# Antibody mutations at the surface of primosomal replication protein N

## The starting design

The starting design is an antibody Fv modelled against primosomal replication protein N. All structures and binding effects described here come from prediction rather than measurement.

Target sequence: MNQRNHFLVEGHLLITDTVRHTPAGIAMIEGWIIHQSEQGEAGLQRKIDCEMPFVALGEICEKLLKTPSKQNIKCKGFLAARSSKYRQSMVLHITAFEYLN

Starting design: VH: DVQLQESGPSLVKPSQTLSLTCSVTGDSITNGSWSWIRKFPGNRLEYMGYVHYDGDTYYNPSLKSRISITRDTSKNQYYLDLNSVTTEDTATYYCANGIPRYWGQGTLVTVSA VL: DIVLTQSPATLSVTPGNSVSLSCRASQSVYSLFHWYQQKSHESPRLLIKYADVLESGIPSRFSGSGSGTDFTLSINSVETEDFGMYFCQQFLMAPSTFGGGTKLEIK

Modelled complex:
């Protein structure tokens, strides 16, 4: 069985000015989605202000690297561990995005 | 602004280890990516490898186990060691930041007997 | 390794004229591609990042175009300070690789 793992998040894009490569040699970019929202939880409204680490590989890197600094985007992807060594350190793998106004 | 400066010997004998230092000012080497690139006679550039801000390293397979890139964050320096050099390793060696935006001045290393 | 082939090897131009430099990749690198300038006795300088994005501080007479396998660096109205070597780089696949360079010289 393949378990579901889908994330949808909005925020403004910050890309680090660096690129590393996966063990397979594919370019991987890193950065953060700077997220601000209000969420209802346990009958209360809570302000959420966080920086969500992301990575992106392959073709999507081209589109992200050309995205203006601090552009608001709607992105989707999946959540994964940063590495097999650091399984509790989670990162968003962005697989698609679109601009928000 | 970020500045990078290479230092080390200009002459190395075959079979010895080439050791270079890159001194960085204007930013911490715990930010970004720090690389070594060399330029051979005839203007051919080769990307040798990097050390990332978290200590992760990458080495060009063409250099196999001959290359090591290390760092000392307390000195804000990072290093190149290239073992078992031959005359084919004669080149100008650059340290560089990122992919890459900032380059050092370069240092010519000649490998000859 | 991805091979980048730059052409021409040497390009002679009279200042004031415009030129285009070519770089071709052996396989698609999308836009994960940079252009550098290296003048005599200087280190390389980043001109164009991501194929078509002008680096901060670079004169607007420089521009880049292309994606995939075919890339062009254009210099509109070449100035005497522009003479030197130009290199392309891909960073999609490790190891990152460079082209052999184009020498831009006065005609």
């Amino acid at each position: 069985m393949n378990q579901r793992n889908h994330f949808l998040v909005e925020g403004h894009l910050l890309i680090t000015d660096t690129v590393r490569h996966t063990p397979a040699g594919i370019a991987m970019i890193e950065g953060w989605i700077i997220h601000q929202s209000e969420q209802g939880e346990a009958g209360l409204q809570r302000k959420i202000d966080c920086e969500m680490p992301f990575v992106a590989l392959g073709e999507i890197c081209e589109k992200l690297l050309k995205t203006p600094s601090k552009q608001n985007i709607k992105c989707k992807g999946f959540l994964a561990a940063r590495s097999s060594k650091y399984r509790q350190s989670m990162v968003l793998h962005i697989t698609a995005f679109e601009y928000l106004n | 602004d970020v500045q990078l400066q290479e230092s080390g010997p200009s002459l190395v004998k075959p079979s010895q280890t080439l050791s270079l230092t890159c001194s960085v000012t204007g930013d911490s080497i715990t930010n970004g990516s720090w690389s070594w690139i060399r330029k051979f006679p005839g203007n051919r550039l080769e990307y040798m490898g990097y050390v990332h801000y978290d200590g992760d390293t990458y080495y060009n397979p063409s250099l196999k186990s001959r290359i090591s890139i290390t760092r000392d964050t307390s000195k804000n320096q990072y290093y190149l060691d290239l073992n078992s050099v031959t005359t084919e390793d004669t080149a100008t060696y650059y340290c560089a930041n990122g992919i890459p935006r900032y380059w050092g001045q370069g240092t010519l290393v000649t490998v000859s007997a | 390794d991805i091979v980048l082939t730059q052409s021409p090897a040497t390009l002679s131009v009279t200042p004031g004229n415009s030129v285009s430099l070519s770089c071709r990749a052996s396989q698609s690198v999308y836009s994960l591609f940079h252009w550098y300038q290296q003048k005599s006795h200087e280190s390389p300088r980043l001109l164009i990042k991501y194929a078509d994005v002008l680096e901060s501080g670079i004169p607007s007479r420089f521009s880049g175009s292309g994606s995939g396998t075919d890339f062009t660096l254009s210099i509109n109205s070449v100035e005497t300070e522009d003479f030197g070597m130009y290199f392309c780089q891909q960073f999609l696949m490790a190891p990152s690789t460079f082209g052999g360079g184009t020498k831009l010289e006065i005609k």

Numbering runs sequentially along each chain and follows no antibody convention. Binder residues are marked heavy or light.

The heavy chain sits on the target segment from D17 to H21. In CDR-H2, heavy Y50 and H52 lie against target R20, heavy D54 and D56 form salt bridges with it, and heavy Y53 hydrogen-bonds to target E30. In CDR-H3, heavy R101 pairs with target D17.

The light chain covers a neighbouring helix, with light Y30, S31, L32 and Y50 spread from target E59 to L65 and light D52 paired with target K66. In CDR-L3, the backbone of light F91 hydrogen-bonds to target H21, while light L92 and A94 bond backbone to backbone with target A27 and G25.

Each trial is compared with the parent sequence, meaning the best design up to that point.

## Trial 1: light S31G

Light S31G likely favors complex formation, and by a large margin. The CDR-L1 serine rests against target E62 and hydrogen-bonds to it, whereas glycine bonds to the same glutamate through its backbone. Removing the side chain may let the loop settle more comfortably against the helix. The mutation enters the parent sequence.

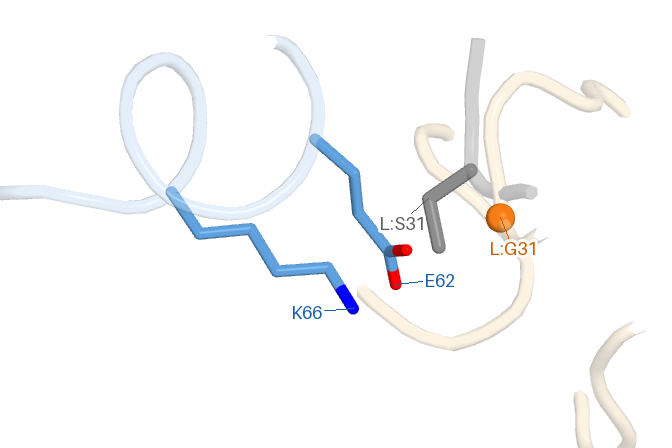
Light S31G beside target E62 and K66, with the old side chain in gray, the new one in orange and target residues in blue. The close-ups each come from a single predicted structure, whose polar contacts are dashed; only those that persist from model to model count as bonds in the text.

## Trial 2: light Y30F + L32G + F91D

With light Y30F + L32G + F91D, predicted binding deteriorates sharply, and the variant cannot be placed reliably on the target. In the parent, light Y30 touches target E59, light L32 meets C61 and E62, and light F91 covers V19. Removing the leucine side chain and putting a charge beside a valine could both undermine nonpolar packing, although the effects cannot be separated. The parent is retained.

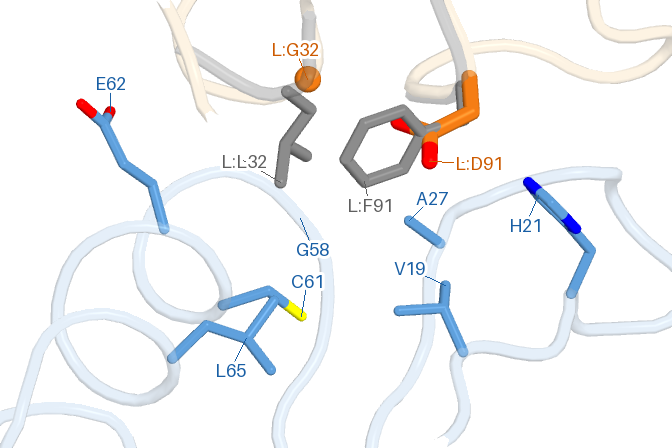
Light L32G and F91D, laid onto the parent's pose, near target V19, H21, C61, E62 and L65.

## Trial 3: heavy H52Y + light L32V + light L92G

Per the model, heavy H52Y + light L32V + light L92G probably impairs recognition of the target. The tyrosine stays against target R20 but exchanges the histidine's hydrogen bond there for one to the T18 backbone. Light V32 touches target V19 instead of C61 and E62, and light G92 keeps the backbone bond to target A27 while losing contact with G58.

Light G31 also loses its bond to target E62. Despite some new contacts nearby, the smaller light-chain residues may fit the helix less well. None of these mutations is kept.

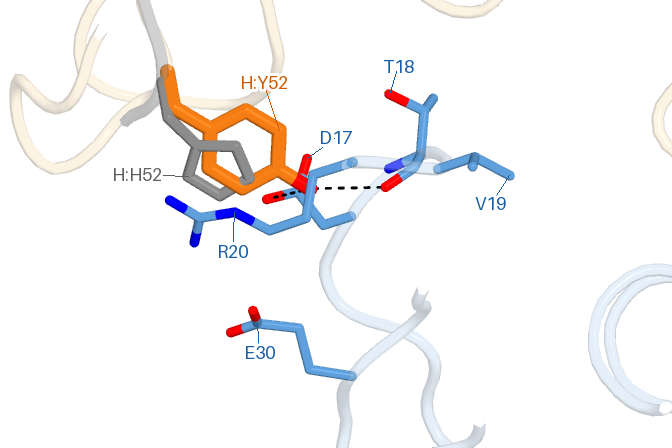
Heavy H52Y with target D17, T18, V19, R20 and E30.

## Trial 4: light A94P

Set against the parent, light A94P shows far inferior predicted binding, with no dependable placement on the target. The alanine lies against target H21 and G25 and shares a backbone hydrogen bond with G25. Proline lacks an amide hydrogen and restricts backbone geometry, either of which could disrupt this pairing. Alanine stays in the parent.

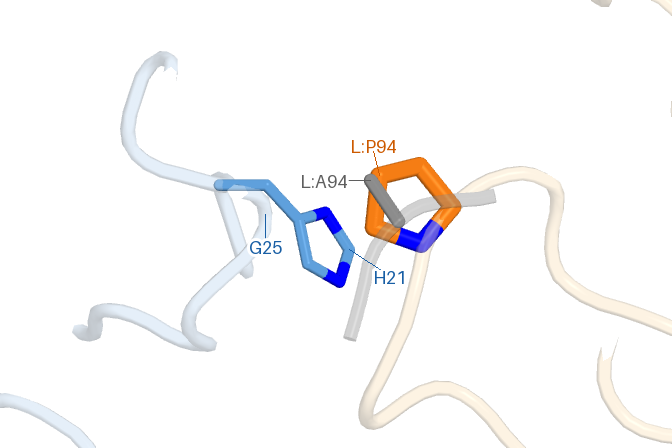
Light A94P beside target H21 and G25.

## Trial 5: heavy H52W + Y53M + Y58Q

Heavy H52W + Y53M + Y58Q yields a binder expected to grip the target more firmly than the parent does. Where histidine touches target T18 and R20, the broader tryptophan also covers V19, and its hydrogen bond goes to E30 instead of R20. Heavy M53 gives up the tyrosine's bond to target E30 and rests on T16. Heavy Q58 reaches the target T22 backbone from a position that previously had no stable contact.

Heavy Y50 also gains a hydrogen bond to target H21, and light Y50 one to the D17 backbone. Wider coverage by the indole is a plausible contributor, but the gain belongs to the three mutations together, and all are carried forward.

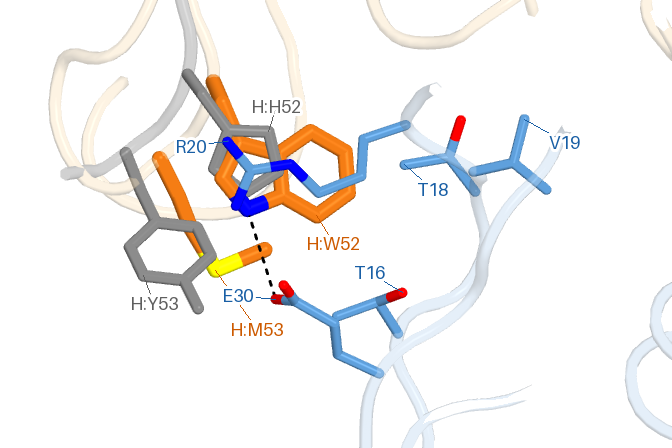
Heavy H52W and Y53M with target T16, T18, V19, R20 and E30.

## Trial 6: light Y30L

What light Y30L does to predicted binding is essentially nothing. Leucine preserves the tyrosine's contact with target E59 and adds G58, while light L32 loses target C61, light L92 loses G58, and light Y50 loses its bond to D17. These changes may offset one another, and an aromatic ring appears dispensable here. The parent is unchanged.

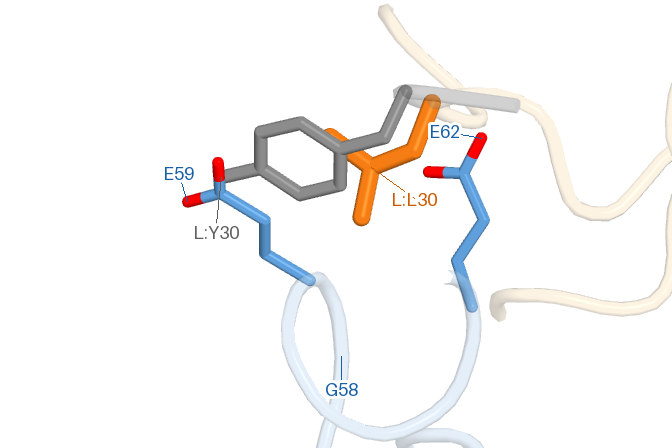
Light Y30L beside target G58, E59 and E62.

## Trial 7: heavy P100G + light Y30L + light A94S

Heavy P100G + light Y30L + light A94S likely favors complex formation. Light L30 again adds target G58 to its E59 contact, and light S94 reproduces the alanine's contacts, including the backbone bond to target G25. Neither proline nor glycine at heavy 100 engages the target consistently. Elsewhere, heavy M53 gains target W32, while light L32 loses C61 and light L92 loses G58.

Since light Y30L is neutral alone, the gain probably involves one or both of the other mutations. Glycine might relax CDR-H3, but the contacts offer no clear explanation. All three join the parent sequence.

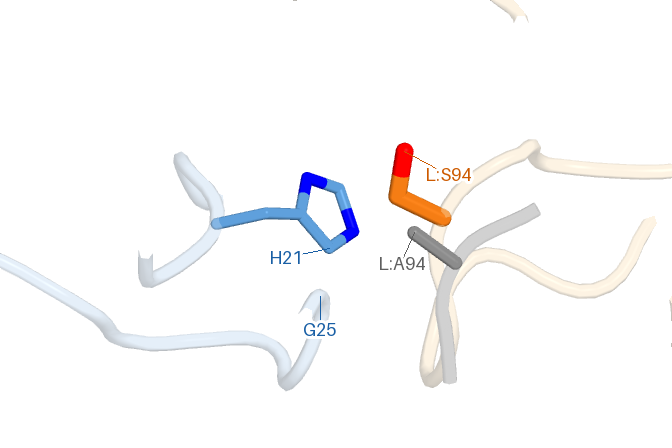
Light A94S beside target H21 and G25.

## Trial 8: heavy D56E + light L30F + light F91S

Predicted binding deteriorates with heavy D56E + light L30F + light F91S. Heavy E56 only grazes target R20, where aspartate forms a salt bridge, and light F30 keeps target E59 but loses G58. Light S91 retains the backbone bond to target H21 without the phenylalanine's coverage of V19 and L65. Both the lost ion pair and the uncovered hydrophobic patch could contribute, and the parent stands.

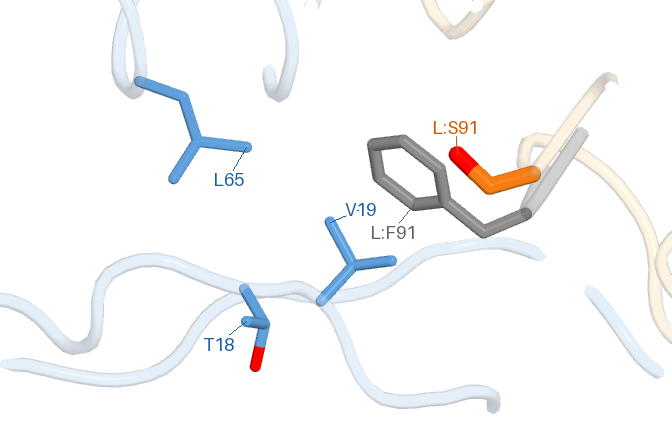
Light F91S with target T18, V19 and L65.

## Trial 9: heavy D54E + light L30I + light F91L

Per the model, heavy D54E + light L30I + light F91L probably impairs recognition severely. Heavy E54 fails to maintain the salt bridge to target R20, light I30 keeps target E59 but not G58, and light L91 loses target V19 and L65 while preserving its backbone bond. Heavy W52 also loses target T16, T18 and V19.

Conserving charge or hydrophobicity seems insufficient when length and shape change, though no single mutation can be blamed. The variant is discarded.

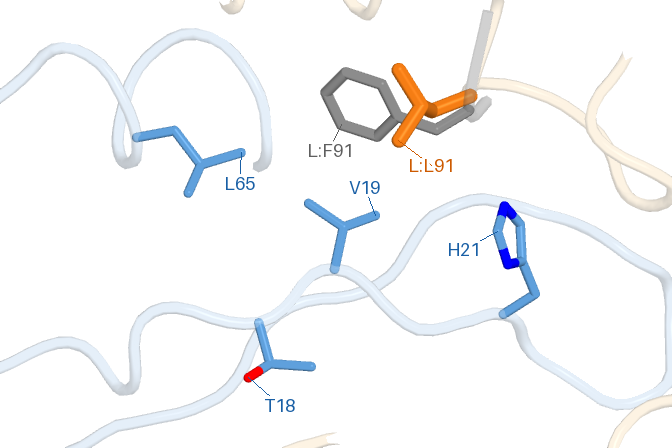
Light F91L with target T18, V19, H21 and L65.

## Trial 10: heavy W52I + D54Q + R101K

Compared with the parent, heavy W52I + D54Q + R101K is predicted to be far inferior, and its position on the target is uncertain. Isoleucine lacks the indole's breadth and cannot hydrogen-bond to target E30 through its side chain. Glutamine removes a charge facing target R20, and lysine alters the geometry of the partner for target D17. Any of these could matter, and none is carried forward.

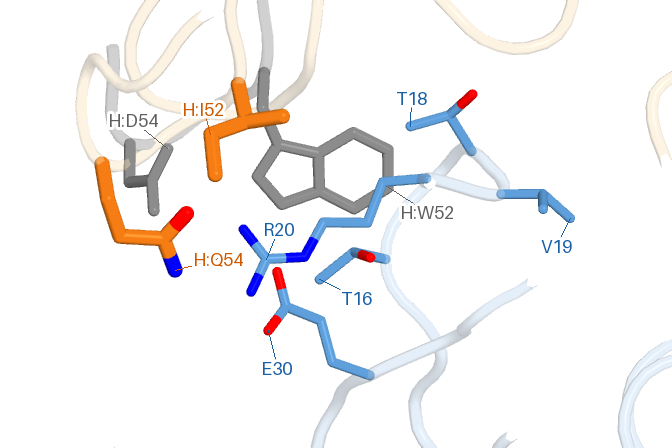
Heavy W52I and D54Q with target T16, T18, V19, R20 and E30.

## Trial 11: heavy Y50K

Heavy Y50K yields a binder expected to grip the target much less firmly. The tyrosine lies against target R20 and hydrogen-bonds to both the backbone and side chain of H21, whereas lysine bonds to T18 instead. Heavy S33 gains hydrogen bonds, but heavy W52 loses target T16 and T18, and heavy M53 loses W32. The likely costs are the missing ring and hydroxyl, together with a positive charge near the arginine. Tyrosine is retained.

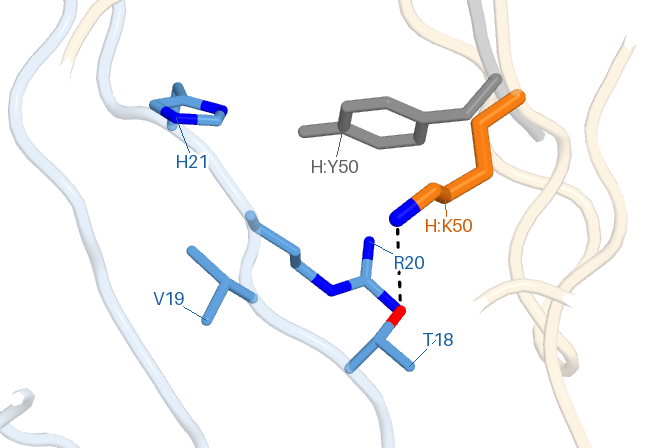
Heavy Y50K with target T18, V19, R20 and H21.

## Trial 12: light S94K

The predicted effect of light S94K on binding is negligible. Lysine keeps the serine's contacts with target H21 and G25, including the backbone bond, and heavy Q58 gains a bond to the target H21 backbone. Tolerance of so different a side chain, together with the proline result, suggests that this position works mainly through its backbone. The parent keeps serine.

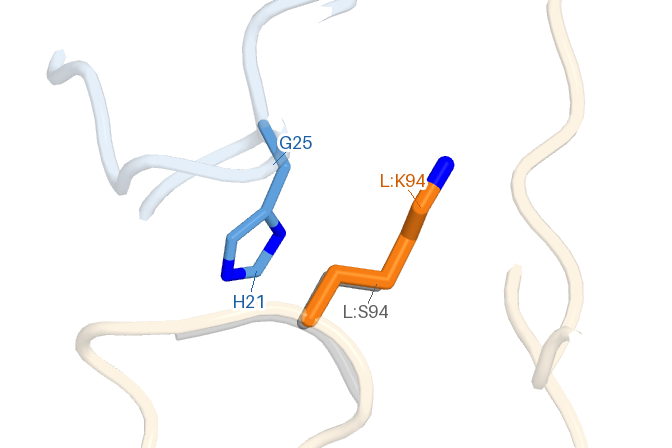
Light S94K beside target H21 and G25.

## Trial 13: heavy D54S

Heavy D54S likely disfavors complex formation strongly. The salt bridge to target R20 disappears, and serine makes no lasting contact in its place. Heavy M53 also loses target W32, and light F91 loses L65. This single mutation points to the aspartate as an anchor, consistent with the poor predictions for the variants carrying glutamate or glutamine here. Aspartate stays.

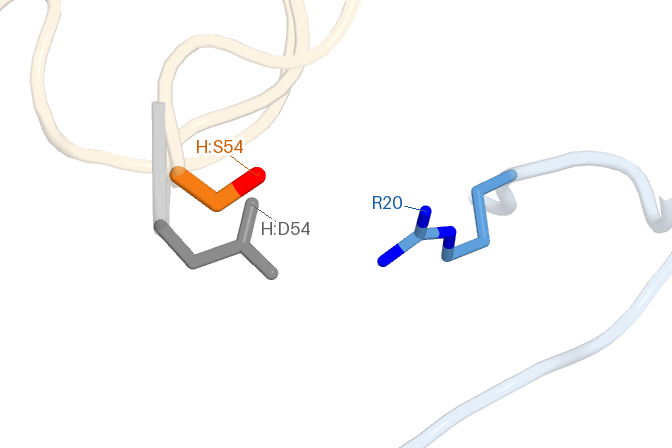
Heavy D54S beside target R20.

## Trial 14: light D52L

Modelled binding deteriorates with light D52L. The CDR-L2 aspartate pairs with target K66, which leucine merely brushes, and light Y50 loses its backbone hydrogen bond to the same lysine. A nonpolar side chain apparently cannot replace this ion pair, although the penalty is smaller than for heavy D54S. The mutation is not adopted.

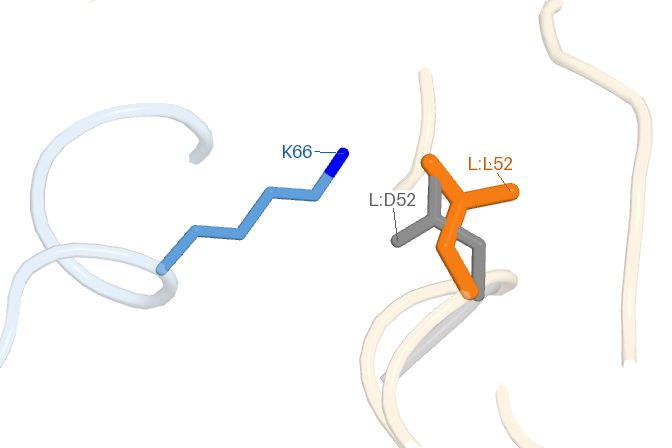
Light D52L beside target K66.

## Trial 15: heavy W52Y + light G31S + light L92A

Per the model, heavy W52Y + light G31S + light L92A probably impairs recognition. Tyrosine holds target R20 and E30 but leaves T16, T18 and V19. Light S31 restores side-chain contacts with target E62, and light A92 keeps the backbone bond to target A27. Heavy M53 loses target W32, light Y50 its bond to D17, and light V53 its contact with K66.

The serine reverses the favorable mutation of trial 1 and may account for some of the decline, as may the smaller ring at heavy 52. The parent is retained.

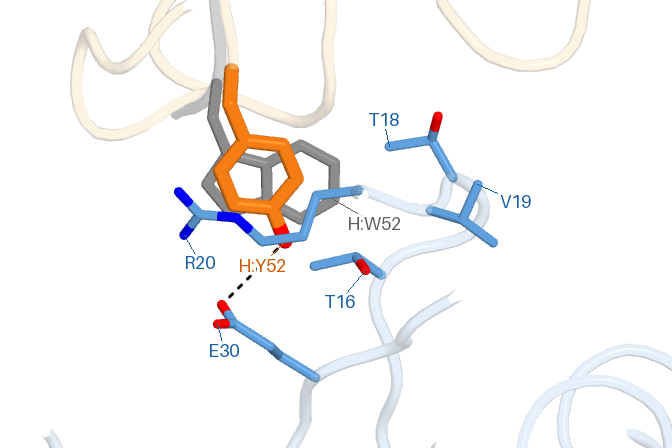
Heavy W52Y with target T16, T18, V19, R20 and E30.

## Trial 16: heavy Y50H + light D52L + light S94K

Against the parent, heavy Y50H + light D52L + light S94K gives far inferior predicted binding and no trustworthy arrangement of the complex. Individually, light S94K is neutral and light D52L, which removes the partner of target K66, is plainly unfavorable. The larger decline here suggests a further cost from histidine, which may be too short to reproduce the tyrosine's bonds to target H21. The variant is discarded.

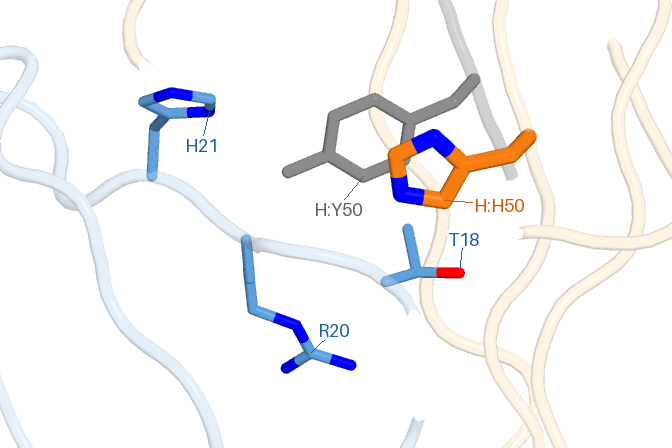
Heavy Y50H with target T18, R20 and H21.

## The resulting design

The best design is the one from trial 7, carrying heavy H52W + Y53M + Y58Q + P100G and light Y30L + S31G + A94S. It is predicted to bind far better than the starting design, and its interface is modelled with confidence.

Final design: VH: DVQLQESGPSLVKPSQTLSLTCSVTGDSITNGSWSWIRKFPGNRLEYMGYVWMDGDTQYNPSLKSRISITRDTSKNQYYLDLNSVTTEDTATYYCANGIGRYWGQGTLVTVSA VL: DIVLTQSPATLSVTPGNSVSLSCRASQSVLGLFHWYQQKSHESPRLLIKYADVLESGIPSRFSGSGSGTDFTLSINSVETEDFGMYFCQQFLMSPSTFGGGTKLEIK

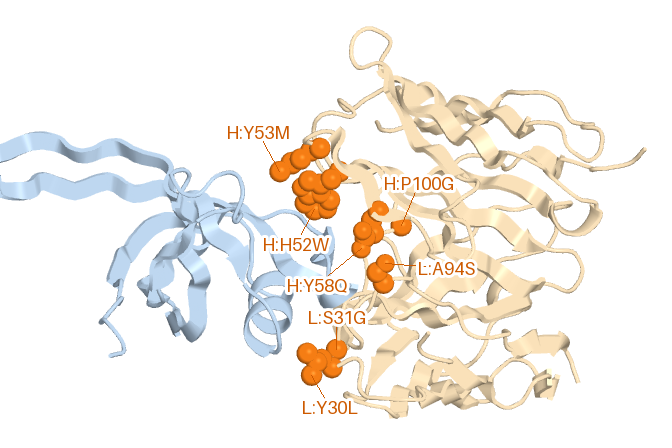
The final complex, with the target in pale blue, the binder in pale orange and side chains that differ from the start as orange spheres.

## What this target wants from a binder

Around target R20, the predictions favor aspartate at heavy 54 and a tyrosine at heavy 50 that also bonds to H21. Evidence from combined mutations supports aspartate at heavy 56, tryptophan at heavy 52 spanning target T16 to R20 and bonding to E30, and phenylalanine at light 91 covering target V19 and L65. Heavy M53 against target W32 and heavy R101 opposite target D17 complete this region, though neither is tested alone.

Along the helix, the predictions favor glycine at light 31 facing target E62 and aspartate at light 52 facing K66. Light 30 accepts tyrosine or leucine, while both variants that shrink light L32 fare worse. CDR-L3 appears to need its backbone pairing with target G25 and A27, with light 94 accommodating alanine, serine or lysine.

The changes to avoid, on these predictions, are proline at light 94, lysine at heavy 50 and neutral replacements for the aspartates at heavy 54 and light 52. Lengthening the aspartates around target R20 or shrinking the aromatic side chains at heavy 52 and light 91 also appears unfavorable, even when the substitution looks conservative.